Fitting a minibinder to a strand edge and its neighboring side chains

An exposed β-strand offers backbone hydrogen bonds to almost any partner strand, so a binder must also suit the greasy and charged side chains around it. That is the problem posed by this site on a catechol 2,3-dioxygenase-like lactoylglutathione lyase family enzyme from Bacillaceae. All structures and changes in binding described here are computed, and none has been measured.

Target sequence: MQVSVISVGVHDMDQALSFYSEKLGIEVGSKKYYPEIVELKSSVPIILFAVDRKTEIEYEKDSYVAVGLNVESANDTIKDLKAKGVDLIFEEPVPFPLGMMTAAKDPSGNVVEFLEFNN

Starting binder, 91 residues: SEEELIEPVMVLQMQIKQAAESTDKDQEMSVTIEGYDFDVEVTVENDNIRKVRGTAQLPDGRVLEVDATVTLDPDGDTVRQIIITLTEIDH

A model of the two together, with the target as the first chain:
């Protein structure tokens, strides 16, 4: 048995949960160590952990790991996220080799990508 | 199952974060907390990257191989992201 996990630092756990759970609809898993660590249920588990400051990642210029989420429509995702006040990096779908995408920043400045794959 | 390994990941996460934020030197670490026994080596790959390798023993006696890559912010004082892989050692 093997598990691989992506852990992402967030400066305010409640703001992060509002973003990932309420706005993105990701199911919250274990909260045993809340507010220091919270699990988000995903095909690759995502762990949020508390840090004392926001990140200063600049999209496509800095070295970073971005969480990628599969979506059925990048355009519909953009419309939904705009309505929820999410900080979008692209306000229109952007092509990539395997489909269309958009991206946003979470409240701590972490990059999240939304990927619509061709077919 | 993979769900059974999430709590060990969360406990290990706390230890990896603490170790990576300490000094900028290679070090070995053995820690017992909440019935978990961690025996890992933390190595400095560069100013912003730490590698963690070793073992963790769960309270139920299972042993896991630990492999983690820790990314620090540019100033080297905040853990920003961690990628963790745990592998059960088959006995």
């Amino acid at each position: 048995m093997q598990v691989s996990v992506i852990s992402v630092g967030v400066h305010d756990m409640d703001q992060a949960l509002s973003f990932y759970s309420e706005k993105l609809g990701i199911e919250v898993g274990s909260k045993k160590y809340y507010p220091e660590i919270v699990e988000l249920k995903s095909s690759v588990p995502i762990i949020l952990f508390a840090v004392d400051r926001k990140t200063e990642i600049e999209y496509e210029k800095d070295s970073y790991v971005a969480v990628g989420l599969n979506v059925e429509s990048a355009n519909d995702t953009i419309k939904d996220l705009k309505a929820k006040g999410v900080d979008l990096i692209f306000e229109e779908p952007v092509p990539f080799p395997l489909g269309m995408m958009t991206a946003a920043k979470d409240p701590s400045g972490n990059v999240v990508e939304f990927l619509e794959f061709n077919n | 199952s993979e769900e059974e390994l999430i709590e060990p990941v969360m406990v290990l996460q706390m230890q990896i974060k603490q170790a990576a934020e300490s000094t900028d030197k290679d070090q070995e670490m053995s820690v017992t907390i909440e019935g978990y026994d961690f025996d890992v080596e933390v190595t400095v790959e560069n100013d912003n990257i730490r590698k963690v390798r070793g073992t963790a023993q769960l309270p139920d006696g299972r042993v896991l191989e630990v492999d983690a890559t820790v990314t620090l912010d540019p100033d080297g004082d905040t853990v920003r992201q961690i990628i963790i892989t745990l592998t059960e050692i088959d006995h």

The binder's fifth strand pairs with the target's backbone from M1 to G9, while its first helix lies against target residues including Y33, I37 and F49. Each mutant is made from, and compared with, the best design so far, initially the starting binder.

What does E7K+R80K do? The binder's helical E7 forms a salt bridge with target K32, and its strand residue R80 pairs with target G9, touches T55 and lies near the like-charged R53. Predicted binding is much weaker, and the mutant cannot be placed reliably on the target. Lysine at position 7 may repel K32, but the two substitutions cannot be judged separately.

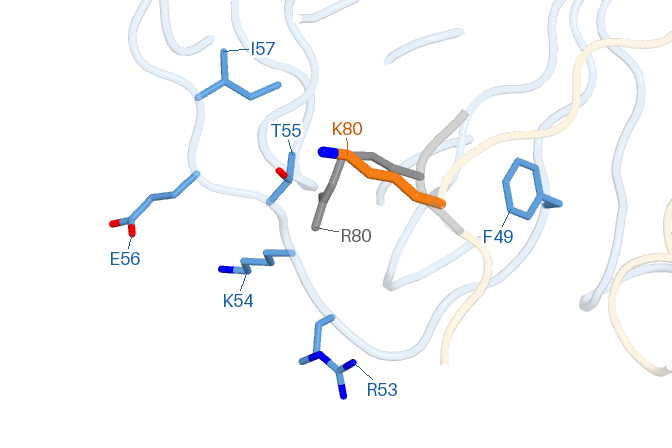
R80K near target R53, K54 and T55, with the old side chain gray, the new one orange and target residues blue. In every panel, a dashed line is a polar contact in that particular model; a bond that most other predictions lack is treated as absent in the text.

Can E7D, one carbon shorter, serve as the partner of target K32? The mutant is predicted to bind far worse, with no dependable binding geometry. The charge is preserved, so glutamate's reach may matter, or its greater comfort in a helix.

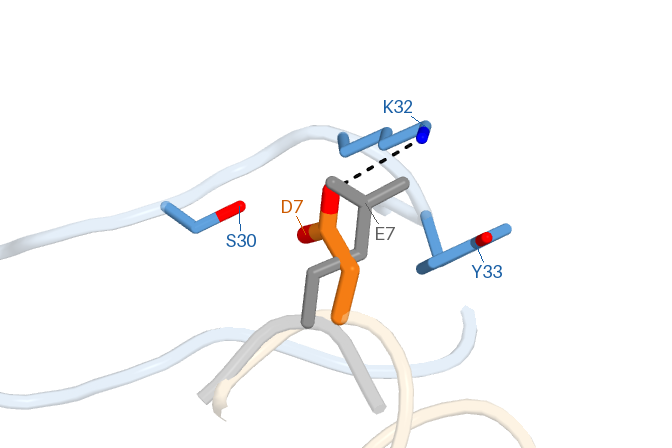
E7D beside target S30, K32 and Y33.

What follows from E88Q? At the end of the binder's fifth strand, E88 lies against target M1 and shares a backbone hydrogen bond with it. The predicted effect is strongly negative, and the binder's position becomes uncertain. Glutamine has the same backbone and similar size, so these contacts do not explain the result, though the lost charge may contribute.

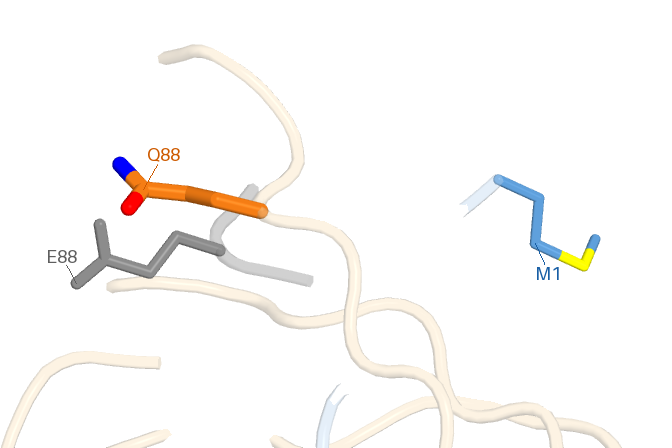
E88Q beside target M1.

How does E7A fare, with a methyl group in place of the side chain that meets target K32? It is predicted to be highly deleterious and yields no trustworthy complex. Alanine suits helices, so helix preference alone is an unlikely explanation. Together with E7D, this suggests a need for both charge and length.

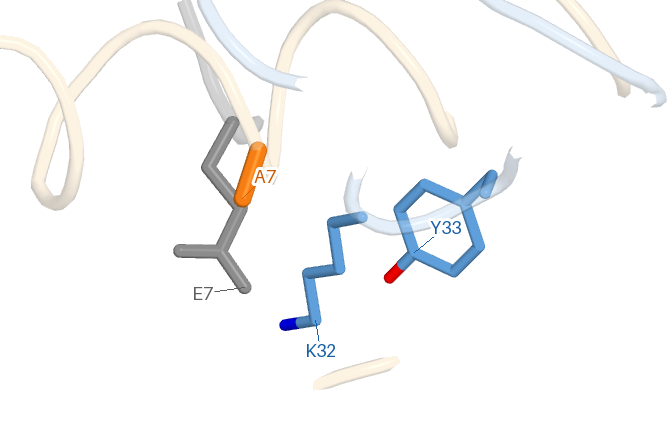
E7A beside target K32 and Y33.

What about M14I, where the binder's helix rests against target Y33 and I37? Predicted binding is far weaker, with no well-defined arrangement of the two proteins. Isoleucine is also hydrophobic, but it branches close to the backbone and may fit less easily than flexible methionine.

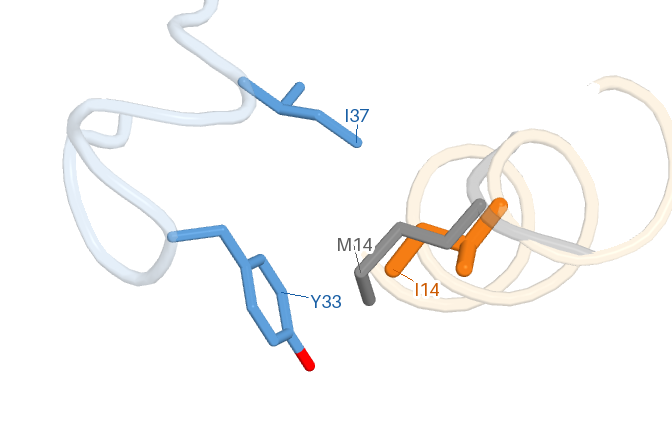
M14I beside target Y33 and I37.

How does K17H change things? Binder K17, further along the helix, lies against the ring of target F49. This mutant is predicted to bind much worse. H17 still touches F49, and binder I84 gains contact with target V5, but binder L5, Q13 and L86 lose contacts with target M1, S7 and V3, respectively. The stiffer side chain may shift how the binder sits.

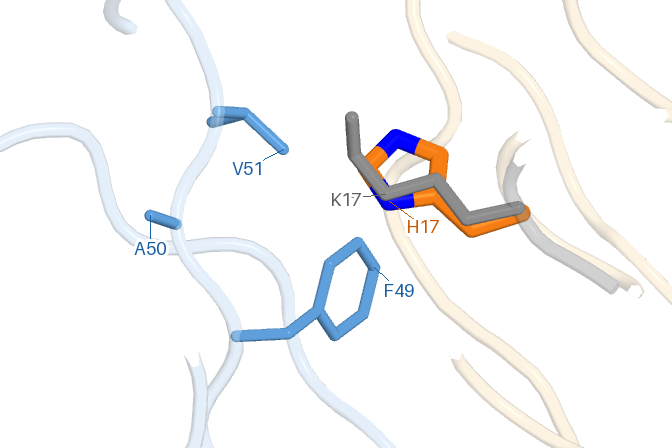
K17H near target F49, A50 and V51.

Does E34Q matter, given that binder E34 reaches from a loop to hydrogen-bond with target Y33? The substitution is predicted to be neutral and is not kept. Q34 only grazes Y33. Elsewhere, binder P74 and R80 gain contacts with target E56 and I57, while binder D75 nears the like-charged E56. The hydrogen bond seems dispensable, or its loss is offset.

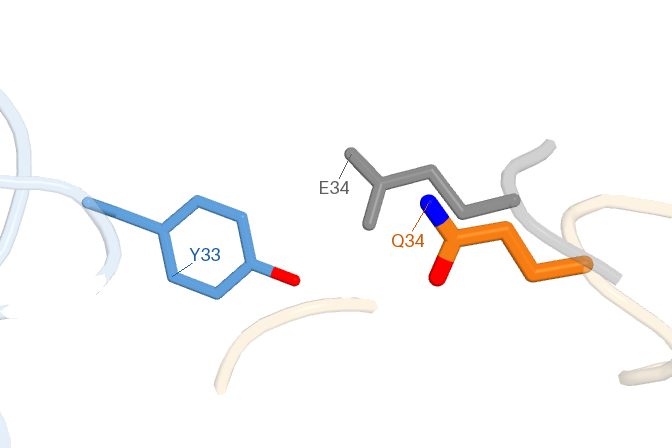
E34Q beside target Y33.

What happens with M10R? The binder's M10 sits on the helix face against target S30, Y33 and I37. The predicted effect is severely negative, and no reliable complex emerges. Arginine probably pays a high price for bringing its charge into a largely hydrophobic patch near target K32.

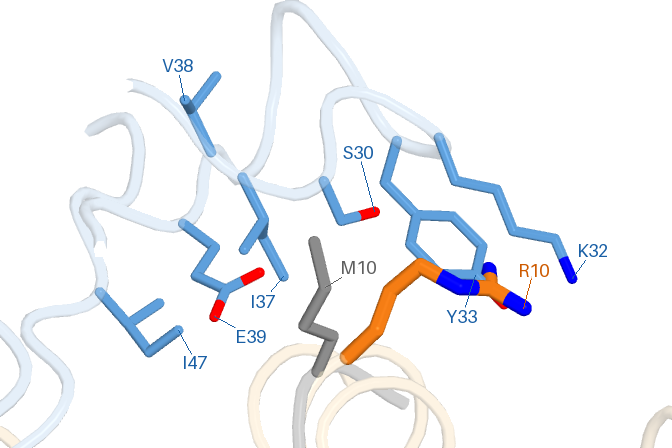
M10R laid onto the earlier design's pose, among target S30, K32, Y33, I37 and E39.

And E7R+V11N, which changes two helix residues, the partner of target K32 and a valine touching target Y33? Predicted binding is much weaker, leaving the binder's placement in doubt. Arginine could repel K32, and asparagine could be too polar for the ring, but neither is tested alone.

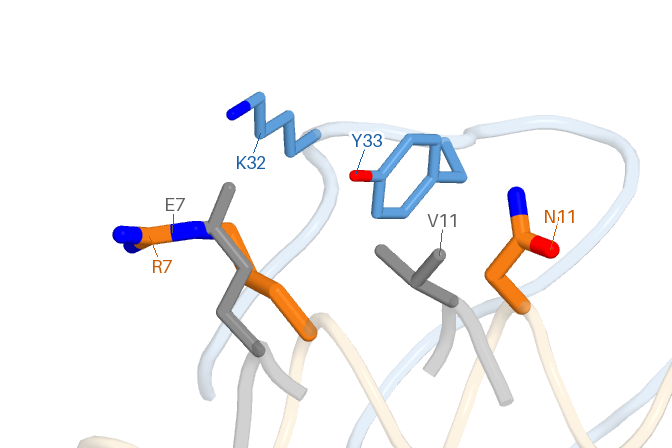
E7R+V11N beside target K32 and Y33.

What comes of E2Q+M14V? Binder E2, early in the helix, only brushes target M1 and Q2, whereas M14 contacts target Y33 and I37. The pair is predicted to be strongly deleterious, with no credible docked structure. Valine branches as isoleucine does, so the result echoes M14I, although E2Q may contribute.

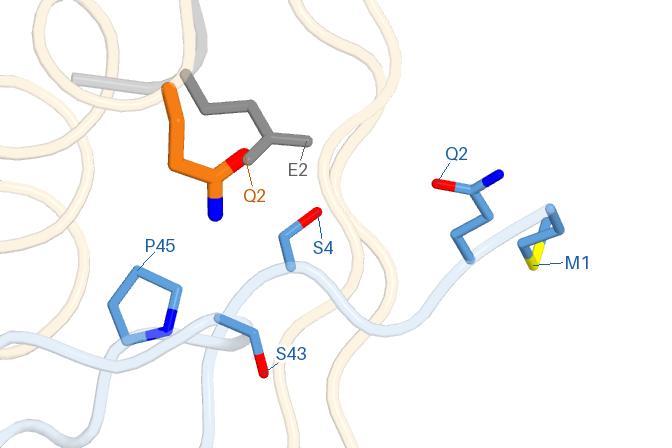
E2Q near target M1, Q2 and P45.

Does E34D, which shortens the loop side chain hydrogen-bonded to target Y33, make a difference? The mutant is predicted to bind worse. D34 makes no lasting target contact, and binder E88 loses its packing against target M1. Since E34Q gives up the hydrogen bond without a predicted penalty, side-chain length may matter more than that bond.

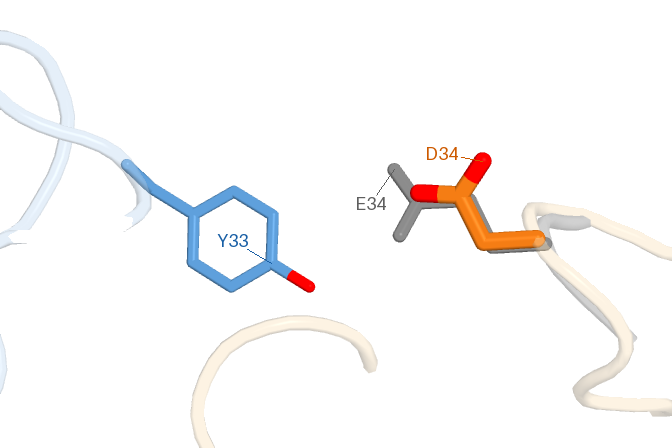
E34D near target Y33.

How does the fifth strand respond to I83T+E88K? Binder I83 lightly touches target V5 and V65, and E88 pairs with target M1. The predicted effect is very negative, and the binding geometry is unresolved. As in E88Q, an acid is lost, but the more polar threonine could also be responsible.

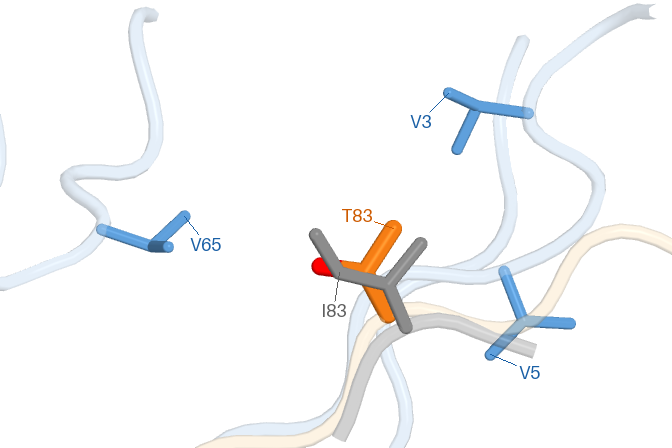
I83T near target V3, V5 and V65.

What does L12F do at a helix position with no persistent target contact? Predicted binding is much stronger, and this becomes the best design so far. F12 also stays clear of the target. Binder E7 gains a hydrogen bond to target S30, and M10 reaches target V38 and E39, while packing is lost between binder L5, E7 and V9 and target M1, K32 and V5, respectively. The ring may reposition the helix from within the binder, though the contacts do not establish this.

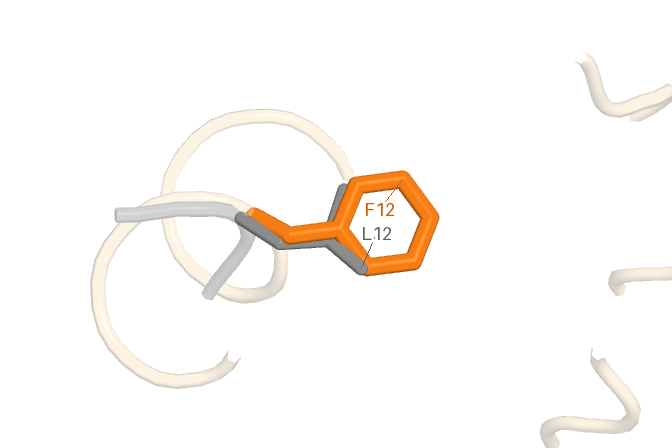
L12F, with no target residue close enough to be drawn.

With F12 in place, what is the effect of D73A+P74V in a binder loop? D73 forms a salt bridge with target R53 and a hydrogen bond with T55, while P74 skims target Y64. The mutant is predicted to bind far worse and has no convincing position on the target. Losing the polar contacts, proline's rigidity or both could account for this.

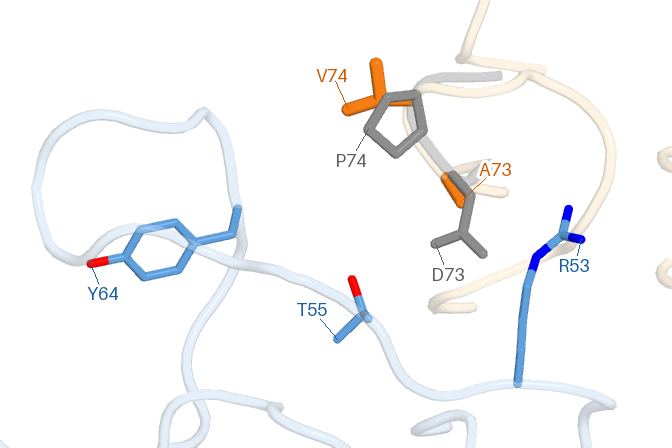
D73A+P74V near target R53, T55 and Y64.

Where does V11L+N48R lead? Binder V11 touches target Y33 from the helix, and N48, in a loop, has no regular target partner. The pair is predicted to be beneficial and joins L12F in the best design so far. L11 still meets Y33, and R48 forms a salt bridge with target D62. Binder E7 trades its hydrogen bond to target S30 for one to Y33, V9 regains target V5, and M10 leaves target S30 and V38. The new charge pair and leucine's better fit to a helix are both plausible causes, and neither is isolated.

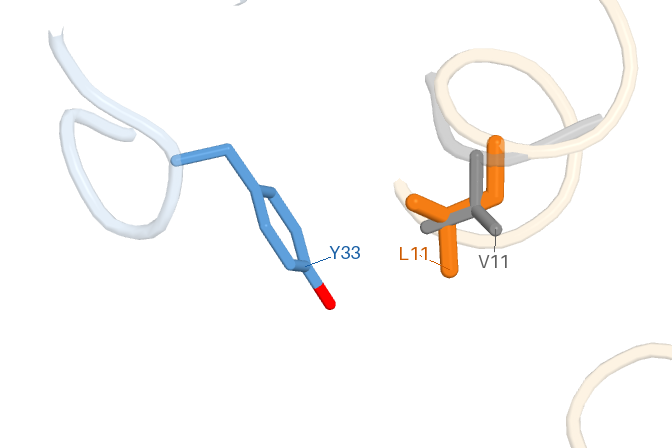
V11L beside target Y33.

What changes with I6M, where the binder's helix contacts target E39 and P45? Predicted binding is about the same, and the substitution is not carried forward. M6 keeps both contacts and adds target V5 and I47, while binder M10 loses target Y33. The gains and the loss may cancel.

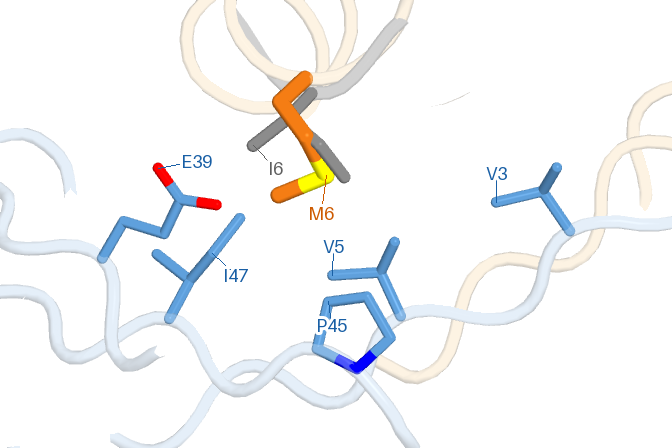
I6M among target V5, E39, P45 and I47.

The best design overall is V11L+L12F+N48R. It is predicted to bind far better than the starting binder, and its interface is modelled with confidence.

Final sequence: SEEELIEPVMLFQMQIKQAAESTDKDQEMSVTIEGYDFDVEVTVENDRIRKVRGTAQLPDGRVLEVDATVTLDPDGDTVRQIIITLTEIDH

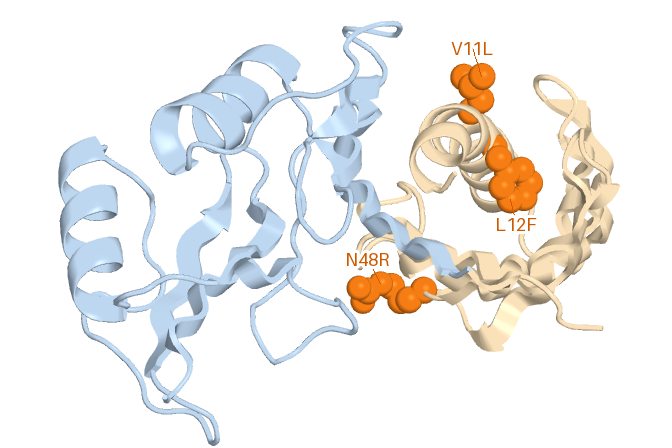
The final complex, with the target pale blue, the binder pale orange and the side chains changed from the start as orange spheres.

The predictions favor a binder whose strand, at positions 80 to 88, pairs with the target's edge from M1 to G9, while a helix covers target Y33, I37, I47 and F49. On that helix they favor flexible, hydrophobic methionine at binder positions 10 and 14, lysine at 17 and a long acidic side chain at 7, facing target K32. Position 6 accepts isoleucine or methionine, and phenylalanine at 12 helps without touching the target. Leucine at 11, against target Y33, and arginine at 48, opposite target D62, are favored as a pair.

The predictions also favor keeping glutamate at binder position 88, glutamate or glutamine at 34, and the D73 and P74 loop beside target T55 to I57. They argue against shortening or neutralizing E7, shortening E34, or placing arginine at 10, an early-branching side chain at 14 or histidine at 17. Against this target, even chemically conservative substitutions can carry a large predicted cost.